Biochemist: The target is an anti-sigma factor antagonist from Streptomycetaceae, and the sequence may be only one domain of it.
Target sequence: MAVNGNDFRTAVSRWDGQVTVAITGEIDLATAAELESRVKECLAHRPRRIDLDFAQVRFCDCSGAHTLERLHHQAQEEGVVLKVTDVRAPIVARLFDLSGLADLVDG
Starting binder, an 83-residue minibinder: MPFMTKEERIAYIIDAVMEIAREKGEDDADAAVAEIKEEFKDELPDDAIEQIVKAVKWLYRNGFKDKPEVKKQLRDTLKLYLP

Co-folded model of the target and the binder:
Amino acid sequence: MAVNGNDFRTAVSRWDGQVTVAITGEIDLATAAELESRVKECLAHRPRRIDLDFAQVRFCDCSGAHTLERLHHQAQEEGVVLKVTDVRAPIVARLFDLSGLADLVDG
Amino acid sequence: MPFMTKEERIAYIIDAVMEIAREKGEDDADAAVAEIKEEFKDELPDDAIEQIVKAVKWLYRNGFKDKPEVKKQLRDTLKLYLP
């Protein structure tokens, strides 16, 4: 039974060459490496597309932005489309705009 | 000082944030957060302050073990948010 001092979690679903990674919580110094590891596992299967579902992401900082940038670069090298979907938190949207990650976002 | 460069202003803000955390000690994150918000409320936008506050809370949760990592995070943040 987990004692939750951090509500960060991911859930992966796969469908016909597409992967959705639903992310909950905050992407920061404590969690960015876990997110990176999980998405790299998905990349190893060479899907056509990975969607990072941000509907439940409340916060993202520069460590998260750096992680997403590295993952985007790796996906491009491997021929995988990587997109972030459903950004709702204004602080996350602003960070993405300032970090030059707006092109990663798919509505 | 109206003549500070962006780099000098970033360094000043990081030093001030870290000094507030040092002065409140390892056990008083709430007091440090409150002082940081008050100190910068007229100088930085609300989302920049929230980014700084989250980095400071991380520092407290880790018992001040990751000072260089937190300083780097603060620098990266301020580079994005300051004009």
Every structure here, and every gain, loss or tie, is computed rather than measured. Can you please tell me, is the D76H variant, on the binder's helix 4, better, worse, or the same as the running best, which for now is the starting design?

Structural biologist: Worse, and by a large margin in the predictions. In the running best, binder D76 sits against target C62 and hydrogen-bonds to target H66. With H76 the model no longer settles on a reliable way of docking. A likely reason is charge: an acid suits a histidine neighbor, and a second histidine gives that up. The starting design stays the running best.

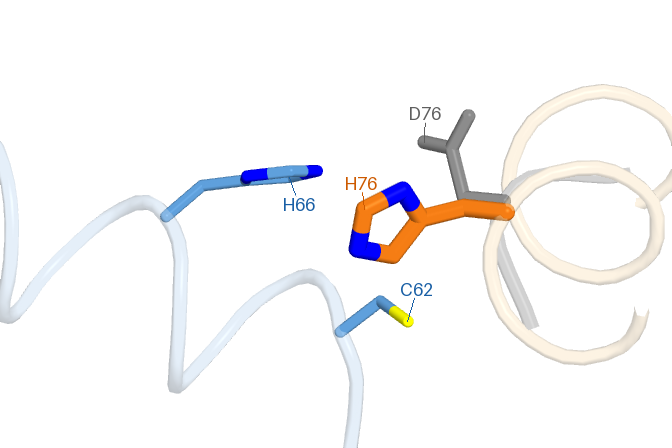
D76H, with the old side chain in gray, the new one in orange and target residues C62 and H66 in blue; the mutant is laid onto the earlier design's pose. Here and below, any dashes link polar atoms that lie close in one sampled model; the description keeps to bonds found in a majority of the models.

Biochemist: Next is a quadruple mutant: D47Y, E50W and R61Y on helix 3, with Y81W on helix 4. Does the binder bind the target better with these four substitutions?

Structural biologist: No, it is predicted to be far worse, with no dependable docked structure. Before the change, D47 forms a salt bridge with target R94 and touches I91, E50 also rests on I91, and Y81 lies against R94 and L98. R61 only grazes target D28. Y47 cannot replace the negative charge facing R94, which may contribute, but four substitutions together leave the blame unassigned. The starting design is kept.

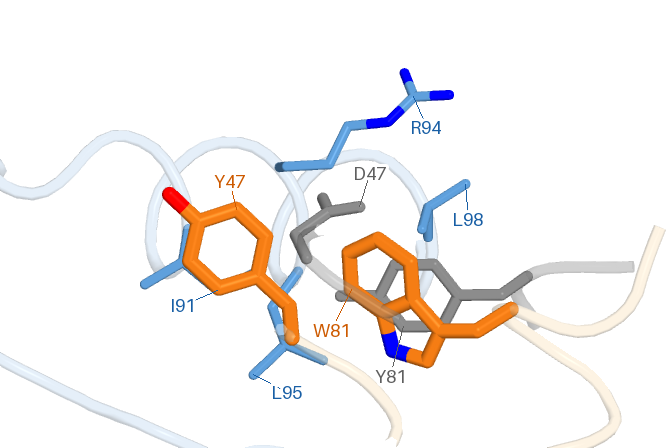
Y81W and D47Y, shown with target residues I91, R94, L95 and L98.

Biochemist: What does K71R, on helix 4, do to the binder's affinity for the target?

Structural biologist: Nothing meaningful; the predicted affinity holds steady. Neither K71 nor R71 has a lasting contact with the target, and both are positively charged, so a neutral result is what one would expect. The substitution is not carried forward.

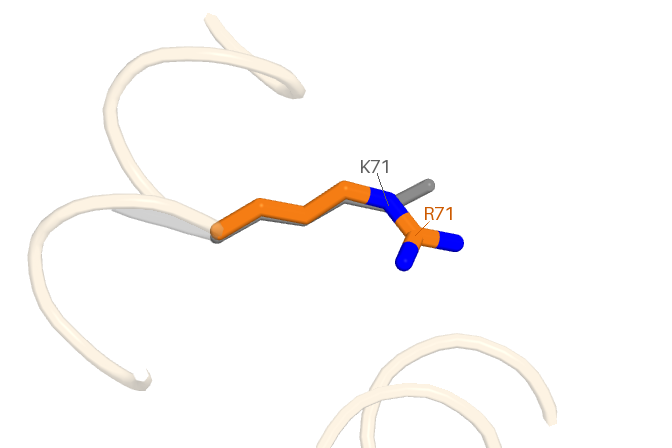
K71R, where no target residue is close enough to be drawn.

Biochemist: Another quadruple mutant has D47E, E50K and Q51R on helix 3 and Q73G on helix 4. What is the expected binding outcome?

Structural biologist: Probably much diminished binding. The model loses its confident placement of the binder. Two amide side chains are replaced here. Q51 touches target F59, D61 and I91 and hydrogen-bonds to the backbone of C60; Q73 touches L29 and D61, and hydrogen-bonds to D61 and to the backbone of S63. G73 has no side chain with which to do any of that, a plausible part of the loss, though the mutant cannot separate its four changes. The starting design remains the running best.

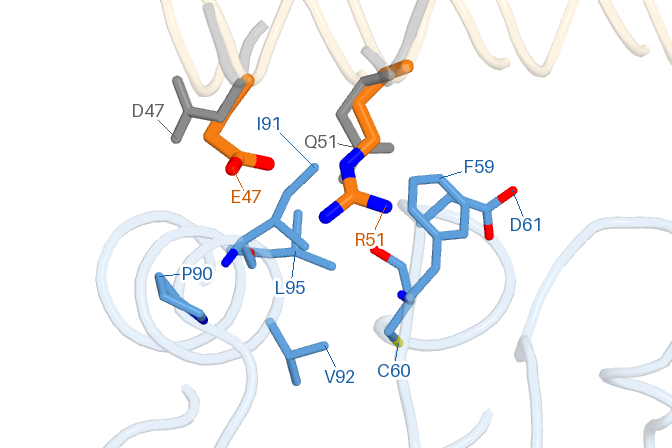
Q51R and D47E, laid onto the earlier design's pose, with target residues F59, C60, D61, P90, I91, V92 and L95.

Biochemist: Now D47E and K54M on helix 3, with D76S and L80E on helix 4. Is this variant better, worse, or the same as the running best for binding the target?

Structural biologist: Worse, again by a wide predicted margin and without a trustworthy pose. K54 had a salt bridge with target E26 and contact with F59, while L80 rested on target L98. E80 would bring a charge to that greasy leucine, which probably hurts, but the other three substitutions may matter as much. Nothing is carried forward.

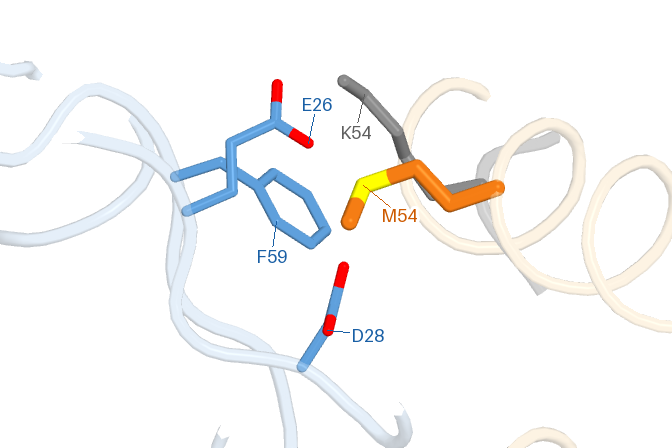
K54M, laid onto the earlier design's pose, with target residues E26, D28 and F59.

Biochemist: D47E has appeared twice in company. Does the binder bind the target better with D47E alone?

Structural biologist: No, it is predicted to be far worse, and the docking is again unresolved. This is informative, because glutamate keeps the negative charge that D47 offers target R94. Charge alone therefore seems not to be enough; the longer side chain may fit poorly beside I91 and R94. The starting design stands.

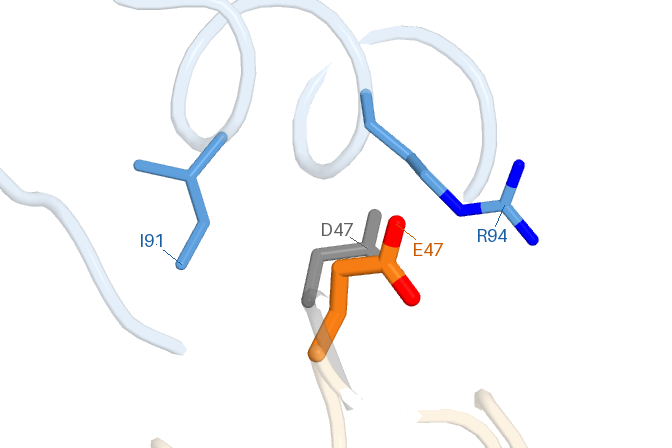
D47E, with target residues I91 and R94.

Biochemist: What does Y81L, near the end of helix 4, do to the binder's affinity for the target?

Structural biologist: It lowers it sharply, according to the model, which finds no convincing pose. Y81 lies across target R94 and L98. Leucine is still hydrophobic, so greasiness by itself does not appear to suffice; the missing aromatic ring is a reasonable suspect. The running best is unchanged.

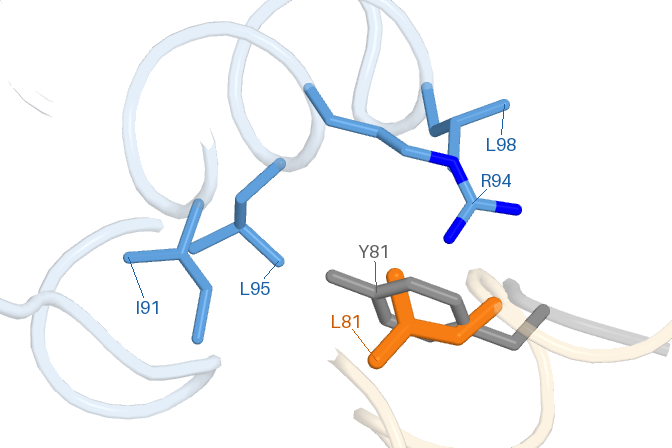
Y81L, with target residues I91, R94, L95 and L98.

Biochemist: And its neighbor in sequence, L80? What is the expected binding outcome of L80Y?

Structural biologist: Probably strongly diminished binding, with the docked arrangement lost. L80 makes a hydrophobic contact with target L98. Tyrosine is larger and carries a polar hydroxyl, so it may not fit where leucine does. The starting design is still the one to build on.

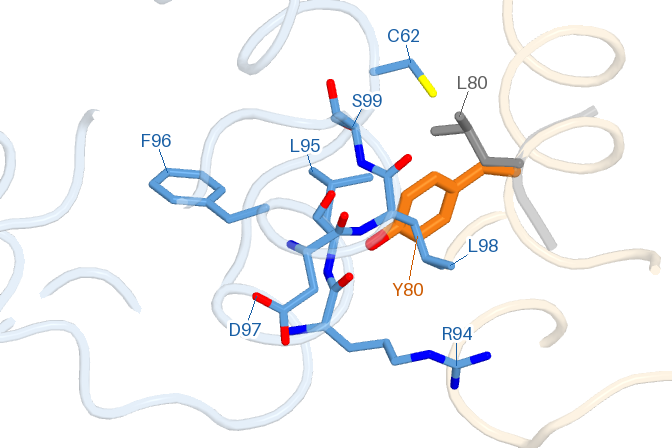
L80Y, laid onto the earlier design's pose, with target residues C62, R94, L95, F96, D97, L98 and S99.

Biochemist: Back to helix 3 for K54H. Is that variant better, worse, or the same as the running best for binding the target?

Structural biologist: Better, in the predictions. K54 paired with target E26 and touched F59. H54 gives up that salt bridge but touches E26, D28 and F59, and hydrogen-bonds to D28. Histidine is both polar and aromatic, which plausibly suits a spot with two acids and a phenylalanine. K54H becomes the running best, so later mutants carry H54.

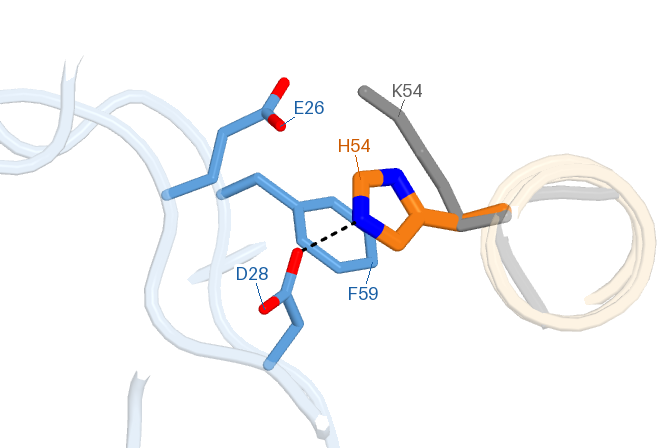
K54H, with target residues E26, D28 and F59.

Biochemist: On that background come Q51K and R61A on helix 3, and E69K and Y81H on helix 4. Does the binder bind the target better with all four?

Structural biologist: No, far worse as predicted, with no reliable pose. Q51 and Y81 both have substantial contacts to lose: Q51 with target F59, D61, I91 and the C60 backbone, Y81 with R94 and L98. R61 and E69 only skim target N6 and L29. Lysine cannot offer the same amide chemistry as Q51, a possible factor, but the four effects are not separated. The K54H design stays.

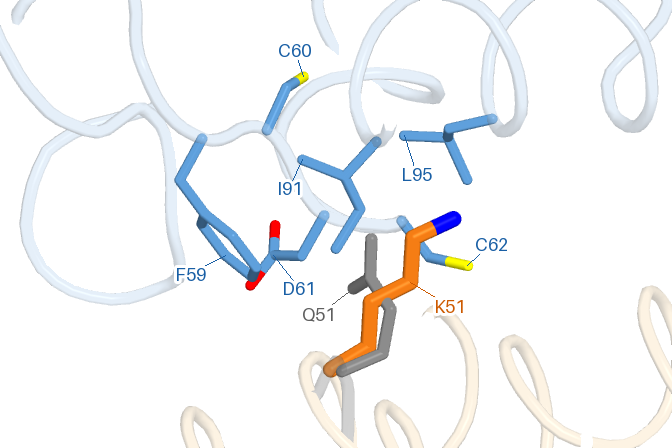
Q51K, laid onto the earlier design's pose, with target residues F59, C60, D61, C62, I91 and L95.

Biochemist: What do D47K on helix 3 and V70A, L80F and Y81L on helix 4, taken together, do to the binder's affinity for the target?

Structural biologist: They lower it greatly in the model, and the docking becomes uncertain. K47 would put a positive charge near target R94, where D47 had a salt bridge, so repulsion is a likely contributor. Y81L was already strongly unfavorable alone on the starting design. V70 merely brushes target L29, and the effect of L80F cannot be singled out. The running best is unchanged.

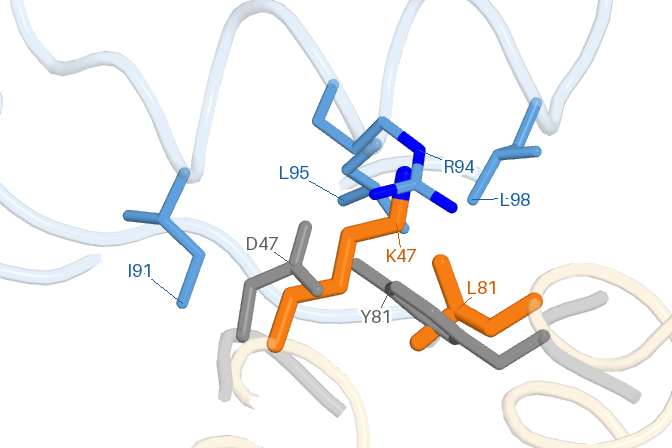
D47K and Y81L, laid onto the earlier design's pose, with target residues I91, R94, L95 and L98.

Biochemist: What is the expected binding outcome of Q73N, on helix 4?

Structural biologist: Probably unchanged binding. Q73 touches target L29, D61 and C62 and hydrogen-bonds to D61 and the S63 backbone. N73 keeps only the hydrogen bond to D61. Asparagine has the same amide on a shorter side chain, which may explain the reduced reach. The lost contacts seem to count for little in the prediction. The K54H design stays as it was.

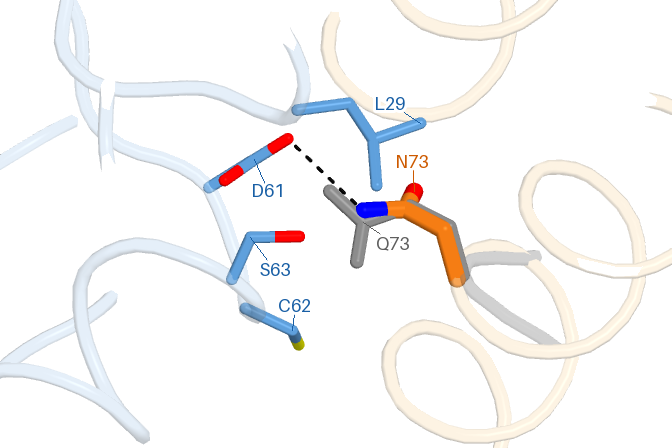
Q73N, with target residues L29, D61, C62 and S63.

Biochemist: Can you please tell me, is the L80R variant better, worse, or the same as the running best?

Structural biologist: Worse, by a large predicted margin, and no firm pose emerges. L80's contact is with target L98, and a charged arginine is a poor match for a hydrophobic leucine, the probable reason here. It is not carried forward.

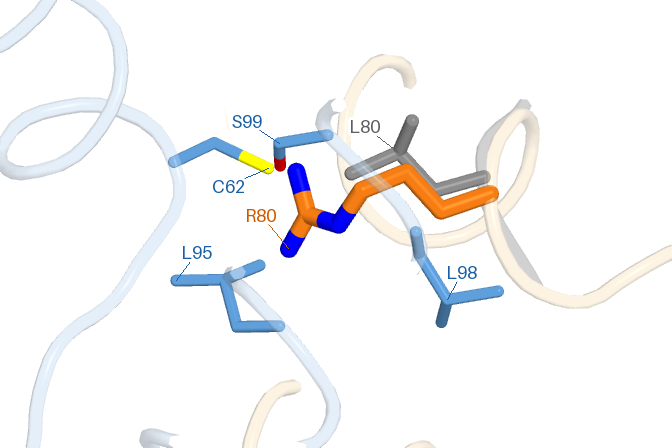
L80R, laid onto the earlier design's pose, with target residues C62, L95, L98 and S99.

Biochemist: L80R returns with H54W, R61K and Q73N. Does the binder bind the target better with this set?

Structural biologist: No, far worse by prediction, though this time the binder docks in a different pose. W54 now lies against target C62, L95, L98 and S99, while R80 forms salt bridges with E26 and D28 and touches F59. N73 moves to L98, and K61 has no steady contact. The oppositely charged pairs look sensible locally, yet the new arrangement still ranks poorly, and the contacts do not say why. The K54H design remains.

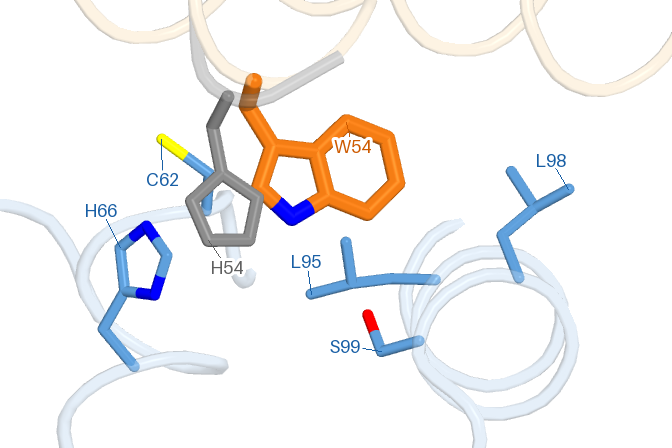
H54W, with the old binder laid onto the new pose and target residues C62, H66, L95, L98 and S99.

Biochemist: What does I14T, on helix 1, do to the binder's affinity for the target?

Structural biologist: Nothing meaningful; modelled affinity holds steady. Neither I14 nor T14 has a lasting contact with the target, which probably explains the tie. The running best keeps I14.

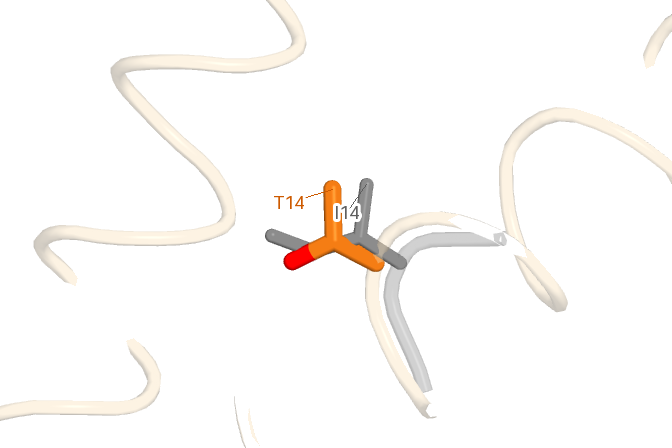
I14T, where no target residue is close enough to be drawn.

Biochemist: D47 once more, now as a single D47R substitution. What is the expected binding outcome?

Structural biologist: Probably much diminished binding, with no settled pose. D47 touches target I91 and has its salt bridge with R94. R47 reverses the charge, so it likely repels R94 instead of attracting it. D47 stays.

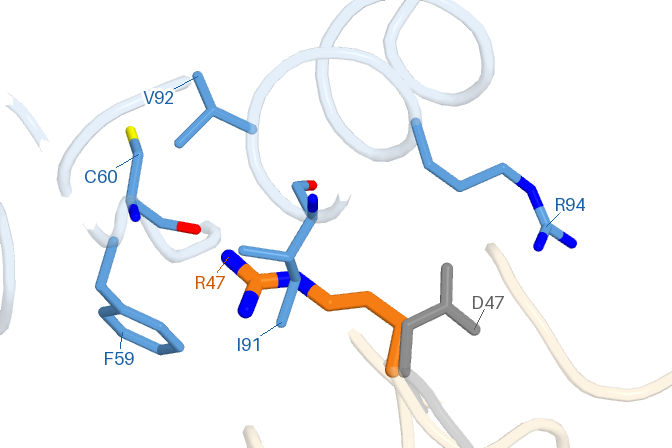
D47R, laid onto the earlier design's pose, with target residues F59, C60, I91, V92 and R94.

Biochemist: Is the Y81V variant better, worse, or the same as the running best for binding the target?

Structural biologist: Worse, and predicted to be so by a wide margin, although a pose survives. V81 still touches target L98 but loses R94, as a smaller side chain without a ring might. Elsewhere, D76 loses its contacts with C62 and H66, and Q73 its hydrogen bond to the S63 backbone. T77 gains contact with C62, including a hydrogen bond to its backbone, and L80 reaches S99; these do not rescue the ranking. Y81 stays.

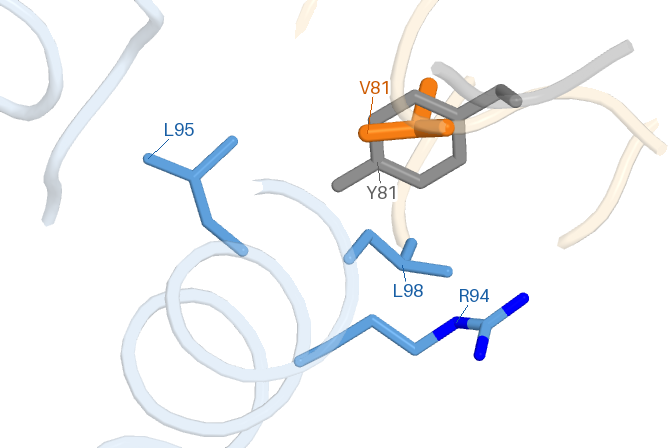
Y81V, with target residues R94, L95 and L98.

Biochemist: Next are M1S in the N-terminal loop, W58I on helix 3, and V70I and Q73N on helix 4. Does the binder bind the target better with these four?

Structural biologist: Yes, better, by prediction. W58 touched target L29 and A30; I58 touches D28 instead. N73 keeps contact with L29 and the hydrogen bond to D61 but loses C62 and the S63 backbone. Position 70 still only brushes L29, and position 1 has no steady contact. Q73N alone was neutral, so it is an unlikely sole source, but the contacts do not reveal which change or combination helps. All four are carried forward in the new running best.

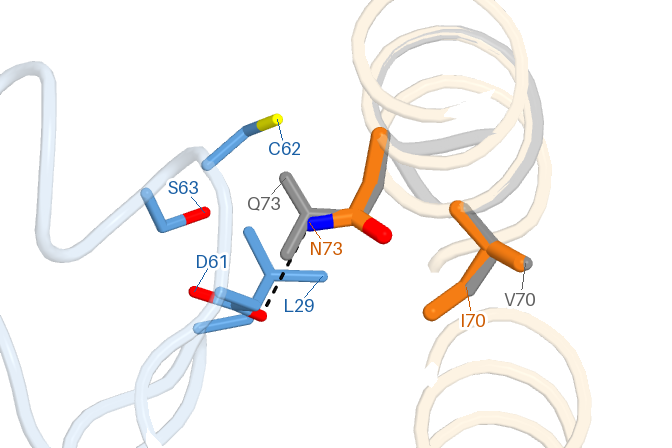
Q73N and V70I, with target residues L29, D61, C62 and S63.

Biochemist: What does N73A, made on that design, do to the binder's affinity for the target?

Structural biologist: Nothing meaningful; the predicted affinity holds steady. A73 loses the hydrogen bond to target D61 and only grazes L29, as expected of a small nonpolar side chain. D47 gains contact with R94, while Q51 loses I91 and D76 its hydrogen bond to H66. The net effect is neutral, and N73 is kept.

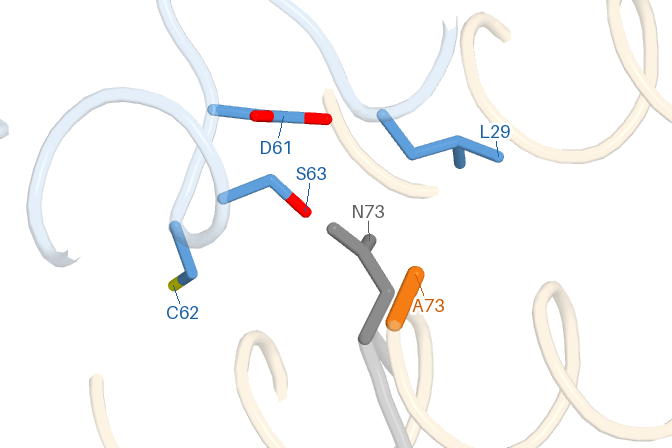
N73A, with target residues L29, D61, C62 and S63.

Biochemist: Which design is the overall best, then?

Structural biologist: The one combining K54H with M1S, W58I, V70I and Q73N, which is predicted to bind better than the starting design.
Final binder sequence: SPFMTKEERIAYIIDAVMEIAREKGEDDADAAVAEIKEEFKDELPDDAIEQIVHAVKILYRNGFKDKPEIKKNLRDTLKLYLP

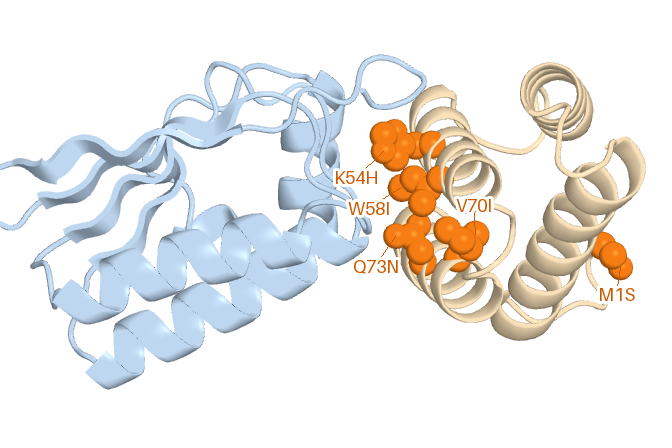
The whole final complex, with the target in pale blue, the binder in pale orange and the side chains that differ from the start as orange spheres.

Biochemist: What does this target want from a binder?

Structural biologist: The predictions favor two neighboring helices, 3 and 4, with a few demanding positions. Position 47 should stay aspartate, facing target R94 and I91: glutamate and arginine each fail alone, so both the charge and the side chain's length seem to matter. Position 80 favors leucine against target L98; tyrosine and arginine each fail there. Position 81 favors tyrosine across R94 and L98, since leucine and valine both fall well short.

At position 76, aspartate suits C62 and H66, and histidine is a poor substitute. Still, the hydrogen bond to H66 disappears in N73A without a predicted cost, so that bond alone may not be decisive. Position 54 favors histidine over lysine beside E26, D28 and F59; methionine and tryptophan were tried only in company.

Position 73 is tolerant: glutamine and asparagine tie, as do asparagine and alanine, each on its own background. Keeping E50 and Q51 is prudent, but their replacements came only in groups, so their individual importance is unproven. The benefit of I58 is likewise tied to its companions. What to avoid is clearer: positive charge facing R94, charge or extra bulk against L98, and loss of the ring at position 81.